A proline, flanked by a histidine and an alanine, sits in the middle of the site we are looking at on an S-adenosyl-L-methionine methyltransferase from Pseudomonadota. It belongs to a largely nonpolar loop that leads into a leucine-bearing strand. The binder is a 63-residue minibinder with two helices. Everything said here about structures and binding comes from computational prediction, with nothing measured.

Target sequence: MSRLDSSIRRLQAQRGCLDWACEAIAGIPGIVIELGLGNGRTYDHLRERFGAGREIYAFDRRLAAHPACVPPADRLLLGELREILPRFAGGPVALAHADLGSGDGLESAALARWLGPALAPLMARGGIALSDQALADPRLSPLALPATVPDGRYFAYRRV

Starting binder: MRDYFDDDDDFNWDEDDALENGRKYIAMLRRKVRQMKDPAVKRQLREYLRHYIRAYRRALARA

At the start, the binder's first helix follows the target loop from His66 through that proline, Pro67, to Ala73. Its second helix meets the target's Arg62, Leu63, Ala65, Pro67 and Leu78, while its N-terminal loop reaches Asn39, Arg62, Ala64 and His66. Each design mutates the running best, initially this sequence, and is compared with it.

The first design changes phenylalanine 5 to tyrosine and aspartate 9 to threonine in the binder's N-terminal loop, and is far inferior by the score. Phe5 only grazes the target's Leu63, and Asp9 has no lasting partner. The variant cannot be placed reliably on the target, which such sparse contacts do not explain.

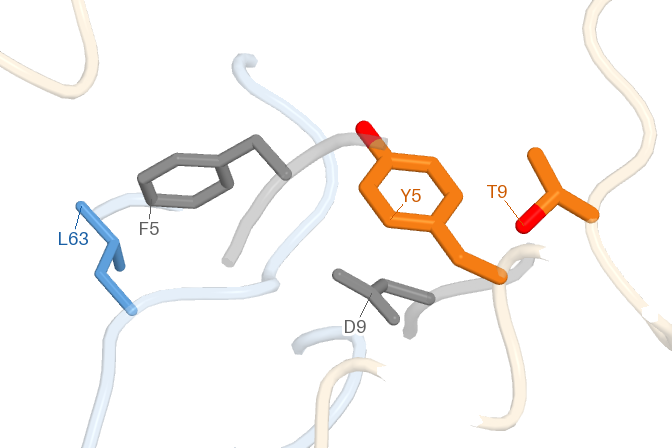
Phenylalanine 5 to tyrosine and aspartate 9 to threonine, overlaid on the earlier pose near Leu63, with old side chains gray, new ones orange and target residues blue. The close-ups each come from a single predicted structure, whose polar contacts are dashed; a bond that most other predictions lack is treated as absent in the text.

Tyrosine 52 to isoleucine, in the second helix, is predicted to diminish binding sharply. Tyr52 rests against the target's Pro67, and with isoleucine no dependable complex emerges. Aromatic rings stack well on proline, so a shorter, branched side chain is probably a poor substitute despite being hydrophobic.

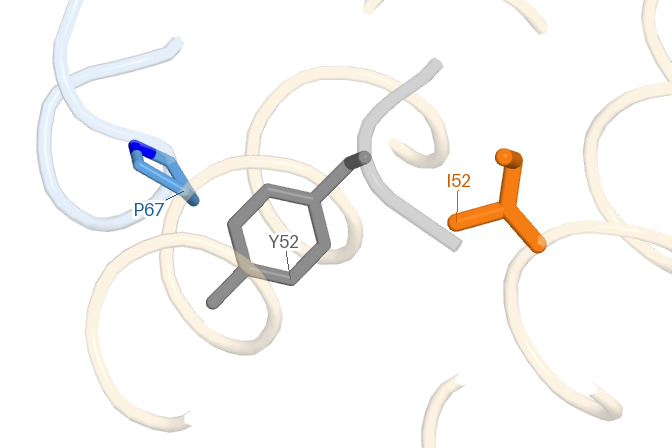
Tyrosine 52 to isoleucine, overlaid on the earlier pose beside the target's Pro67.

Changing tyrosine 4 to lysine together with glutamine 44 to tryptophan brings a large predicted loss. Tyr4 lies against the target's Arg62, while Gln44, in the second helix, contacts Arg62 and Leu78 and hydrogen-bonds to the Leu63 backbone. The variant's position is uncertain. Lysine might be repelled by the arginine, or tryptophan might be too bulky to replace the amide.

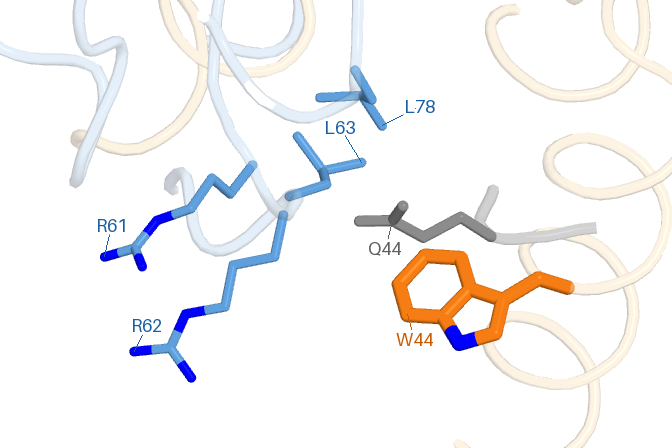
Glutamine 44 to tryptophan, overlaid on the earlier pose with the target's Arg61, Arg62, Leu63 and Leu78.

With glutamate 15 to proline and methionine 36 to glutamine, the design is much inferior by the score. Glu15, in the first helix, has no persistent contact, whereas Met36, in the loop between the helices, covers the target's Ala73. No convincing arrangement is found. Proline could disturb the helix, and glutamine could suit the alanine less well.

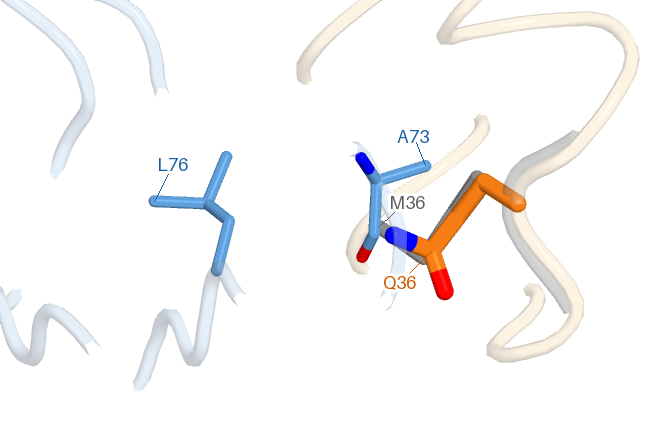
Methionine 36 to glutamine, overlaid on the earlier pose near the target's Ala73 and Leu76.

Phenylalanine 11 to proline gives a large predicted loss. Phe11, in the N-terminal loop, just brushes the target's Ala64, too little to explain why the variant has no reliable placement. Proline may constrain the neighbouring Asn12, whose backbone hydrogen-bonds to that of Ala64.

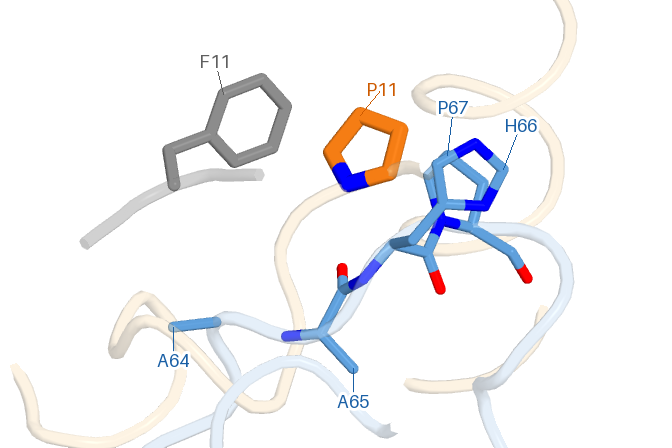
Phenylalanine 11 to proline, overlaid on the earlier pose by the target's Ala64, Ala65, His66 and Pro67.

Tyrosine 25 to histidine with lysine 32 to valine, both in the first helix, is predicted to boost binding greatly. Tyr25 lies on the target's His66, Pro67 and Ala68, and the smaller histidine keeps the latter two. Lys32 contacts Val70 and Pro71, whereas valine meets Ala73, a natural nonpolar partner. As the binder shifts, its Tyr4 finds Ala64, its Leu45 finds Leu63, and its Gln44 leaves Leu78. Smaller side chains may let the helix seat better, though this design cannot divide the credit. It becomes the running best, and both mutations carry forward.

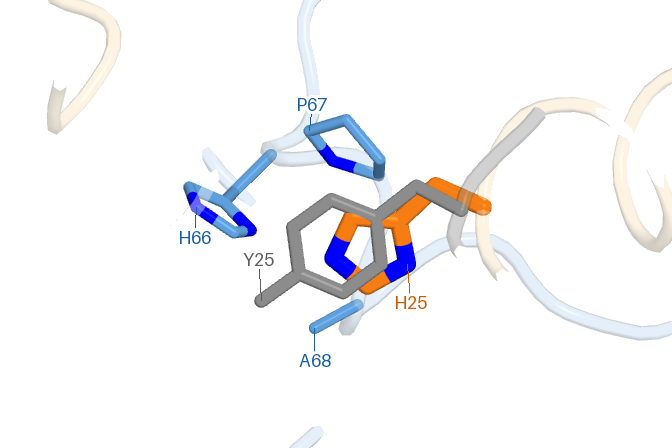
Tyrosine 25 to histidine, with the target's His66, Pro67 and Ala68.

Tyrosine 52 to glutamate is far inferior by the score. The ring on the target's Pro67 gives way to a carboxylate, and the prediction settles on no clear complex. Since both a nonpolar and a charged replacement fare badly, the aromatic face is probably what matters.

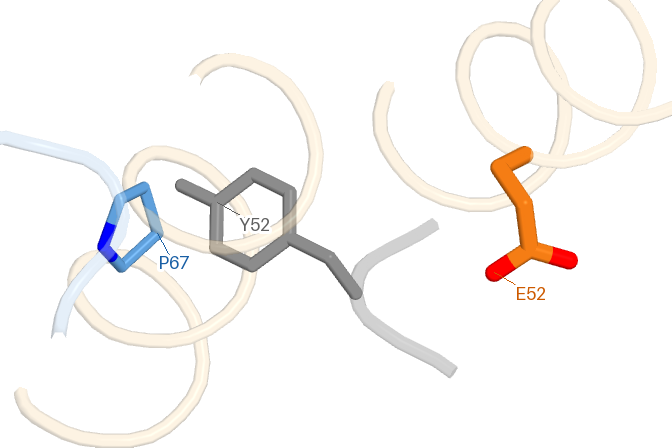
Tyrosine 52 to glutamate, overlaid on the earlier pose beside the target's Pro67.

A large predicted loss follows leucine 29 to isoleucine combined with tyrosine 48 to methionine. Leu29, in the first helix, meets the target's Val70. Tyr48, in the second, lies on Leu63 and hydrogen-bonds to the Ala65 backbone. The variant's placement is doubtful. Methionine has no hydroxyl for that bond and isoleucine branches closer to the backbone, so either could be responsible.

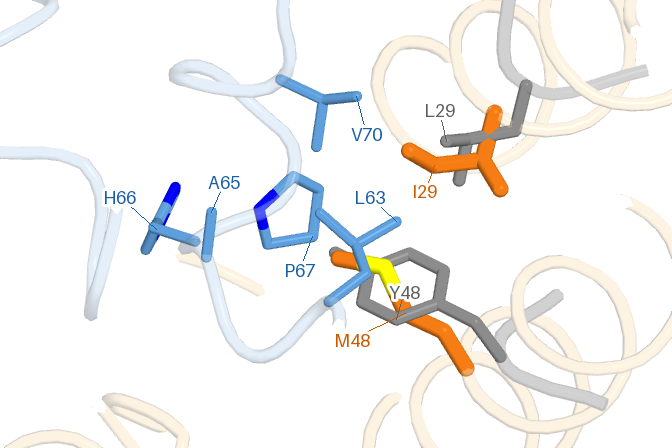
Tyrosine 48 to methionine and leucine 29 to isoleucine, with the target's Leu63, Ala65, His66, Pro67 and Val70.

Methionine 36 to glutamine, on its own, is predicted to diminish binding greatly. The contact with the target's Ala73 gives way to a glancing one with Leu76, and the binder moves. Its Met28, Leu45 and Tyr48 pick up Val70, Leu78 and Ala64 respectively, but its Asp17 loses a hydrogen bond to His66 and its Leu29 leaves Val70. Methionine's nonpolar tip may help hold the whole first helix in register.

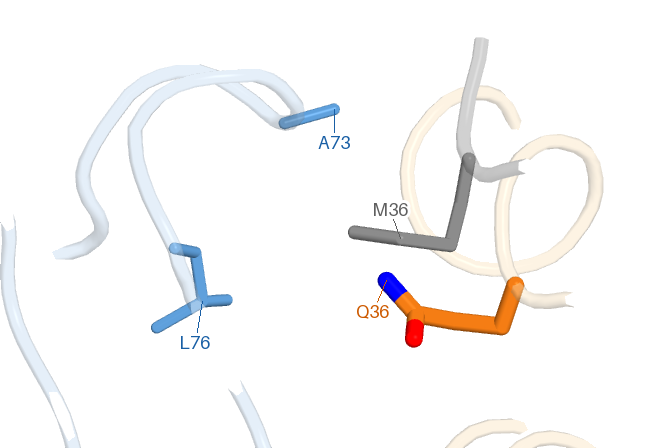
Methionine 36 to glutamine, with the target's Ala73 and Leu76.

The design with tyrosine 4 to valine and valine 41 to leucine is inferior by the score, by a wide margin. Tyr4 contacts the target's Ala64, and Val41, in the second helix, contacts Leu78. With no trustworthy model of the complex, we cannot tell whether the lost ring or the added bulk near the strand matters more.

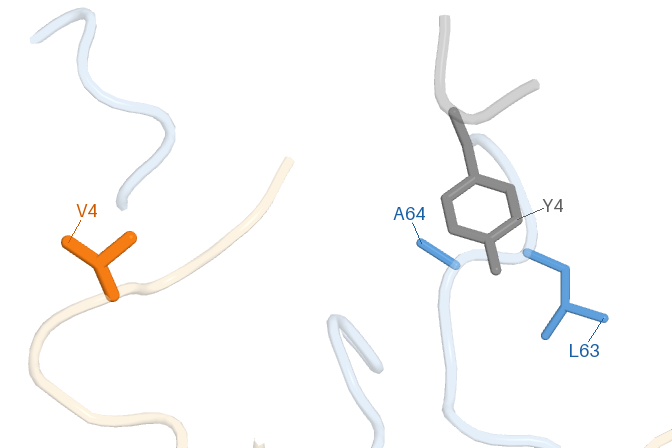
Tyrosine 4 to valine, overlaid on the earlier pose near the target's Leu63 and Ala64.

Returning histidine 25 to tyrosine, with Val32 retained, produces a large predicted loss. Tyrosine touches the same target residues, Pro67 and Ala68, but the binder shifts and its Tyr4 leaves Ala64. This isolates histidine as a real contributor to the score alongside Val32. The nearly unchanged contacts say little about why, though the smaller ring may simply fit better.

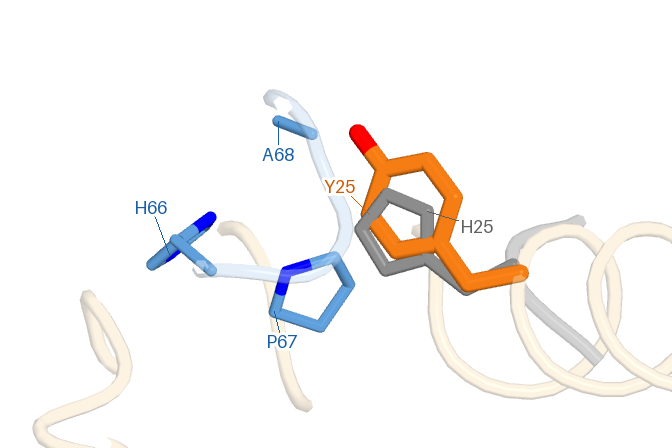
Histidine 25 to tyrosine, with the target's His66, Pro67 and Ala68.

Valine 32 to glycine plus glutamate 47 to aspartate is predicted to diminish binding substantially. Val32 sits on the target's Ala73, while Glu47, in the second helix, has no regular partner. The variant is not docked with any certainty. Glycine removes the contacting side chain, and both new residues favor helices less, so packing or folding could suffer.

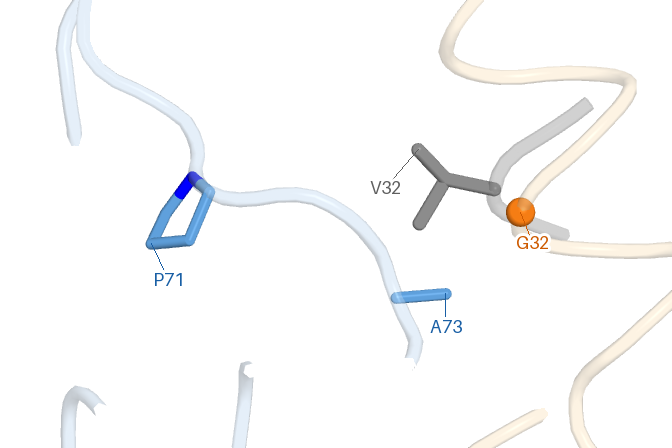
Valine 32 to glycine, with the target's Pro71 and Ala73.

Leucine 29 to valine is much inferior by the score. Leu29 reaches the target's Val70, and the shorter variant yields no credible complex. Like the isoleucine tried earlier, valine branches next to the backbone, which suggests that leucine's shape and reach count as well as its hydrophobicity.

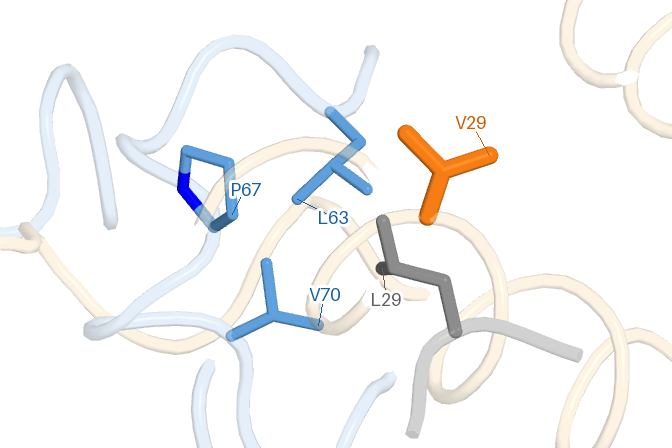
Leucine 29 to valine, overlaid on the earlier pose with the target's Leu63, Pro67 and Val70.

Histidine 25 to glutamine and glutamine 35 to methionine, both in the first helix, together give a large predicted loss. His25 covers the target's Pro67 and Ala68, while Gln35 only skims Ala73. The variant's orientation is unresolved. A compact ring at 25 may fit better than either tyrosine or a flexible amide, but the second mutation clouds that reading.

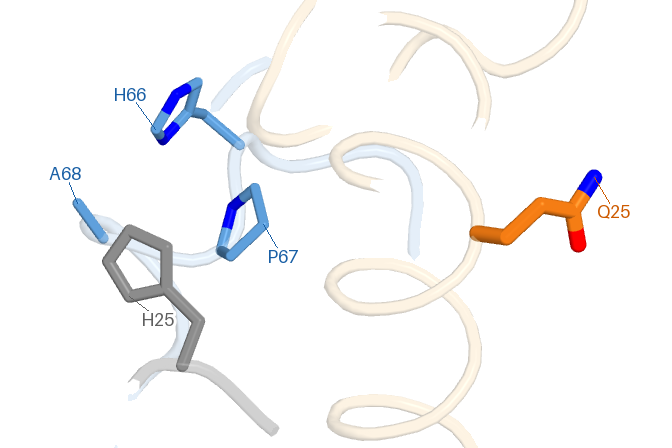
Histidine 25 to glutamine, overlaid on the earlier pose with the target's His66, Pro67 and Ala68.

Methionine 28 to phenylalanine with valine 32 to tyrosine, again in the first helix, is predicted to diminish binding markedly. Met28 grazes the target's Pro67 and Val70, and phenylalanine presses on Val70. Tyr32 spreads beyond Ala73 to Val70, Pro72 and Leu76, and hydrogen-bonds to the Pro71 backbone. The binder shifts, adding contacts with Ala73, Leu78 and Ala64, but its Asp17 loses His66, its His25 loses Ala68 and its Leu29 loses Val70. The larger rings seem to win local contacts by displacing the rest of the helix.

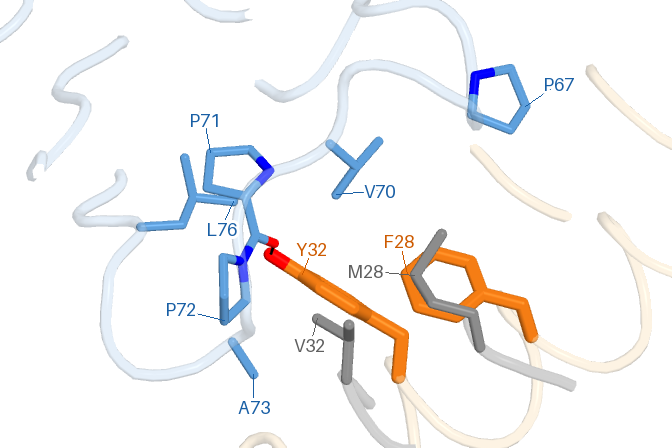
Valine 32 to tyrosine and methionine 28 to phenylalanine, with the target's Pro67, Val70, Pro71, Pro72, Ala73 and Leu76.

Aspartate 17 to serine paired with valine 41 to arginine is far inferior by the score. Asp17, in the first helix, hydrogen-bonds to the target's His66, and Val41 rests on Leu78. No firm binding position is found. Serine may be too short for the histidine, or arginine too large and polar for the leucine.

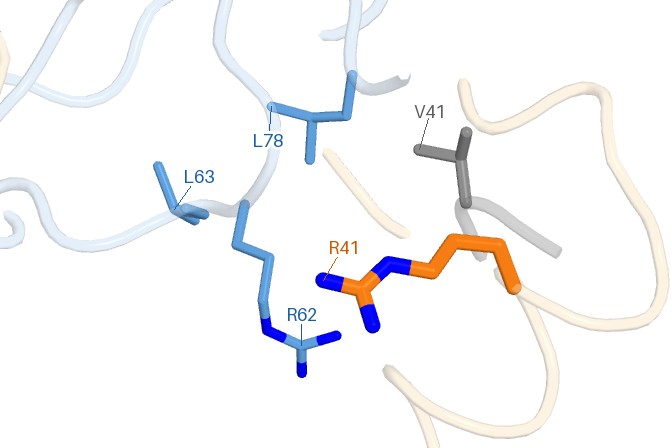
Valine 41 to arginine, overlaid on the earlier pose with the target's Arg62, Leu63 and Leu78.

Methionine 28 to lysine yields a clear predicted gain. Where methionine hardly reaches the target's Pro67 and Val70, lysine lies along Val70 and hydrogen-bonds to the backbone of Pro67, Ala68 and Val70. The binder's Tyr4 also gains His66 and Pro67. The loop's carbonyl oxygens probably form a pocket for the ammonium group, which neither methionine nor phenylalanine could exploit. Lys28 is kept in the new running best.

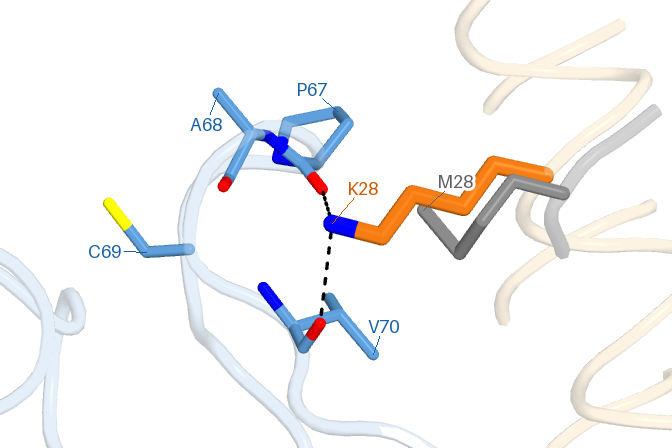
Methionine 28 to lysine, with the target's Pro67, Ala68, Cys69 and Val70.

Methionine 36 to glutamine, now alongside Lys28, is plainly inferior by the score. Glutamine makes only faint contact with the target's Ala73 and Leu76. The binder's Asn12 and Gln44 gain hydrogen bonds to the Ala64 and Arg61 backbones, and its Leu45 gains Leu78, but its Tyr4 leaves His66 and Pro67. The penalty is smaller than before, perhaps because Lys28 steadies the helix, yet the nonpolar side chain is still preferred.

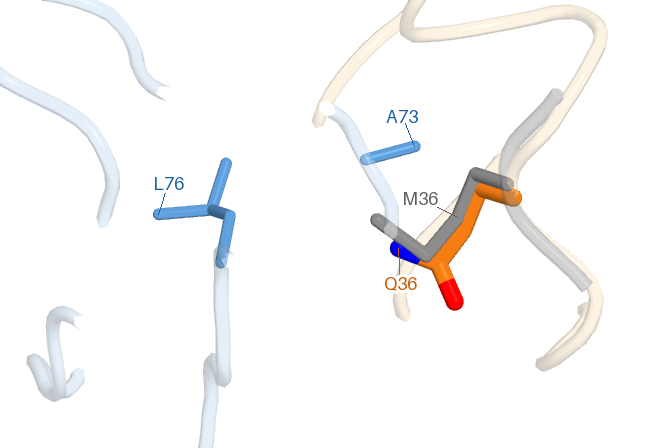
Methionine 36 to glutamine, with the target's Ala73 and Leu76.

The best design overall carries tyrosine 25 to histidine, methionine 28 to lysine and lysine 32 to valine. It is far superior to the start by the score, and its interface is predicted with confidence.

Final binder: MRDYFDDDDDFNWDEDDALENGRKHIAKLRRVVRQMKDPAVKRQLREYLRHYIRAYRRALARA

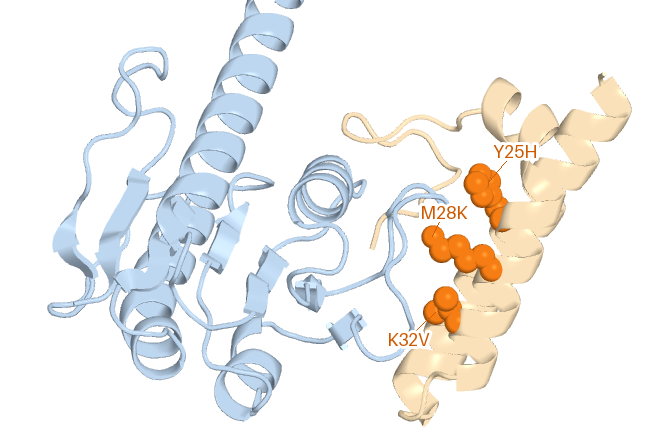
The whole final complex, with the target pale blue, the binder pale orange and the side chains that differ from the start as orange spheres.

The predictions favor a binder that follows the target loop closely and bonds to its exposed backbone. The best-supported choices, from single mutations, are a compact histidine at 25 against the target's Pro67 and Ala68, lysine at 28 for the Pro67, Ala68 and Val70 backbone, leucine at 29 on Val70, nonpolar methionine at 36 on Ala73, and aromatic tyrosine at 52 on Pro67.

Other choices rest on paired mutations or modelled contacts alone. These are small nonpolar side chains at 32, for the target's Val70 and Ala73, and at 41, for Leu78, along with Leu45 against Leu63 and Leu76, and Tyr4 over Ala65 to Pro67. The binder's Asp17, Gln44 and Tyr48 supply hydrogen bonds to His66, the Leu63 backbone and the Ala65 backbone respectively.

The predictions disfavor tyrosine at 25, large rings together at 28 and 32, branching next to the backbone at 29, glutamine at 36, loss of the ring at 52, and proline at 11. Even binder residues with little target contact can be sensitive, and extra contacts are not expected to help binding if they pull the first helix away from His66, Ala68 and Val70.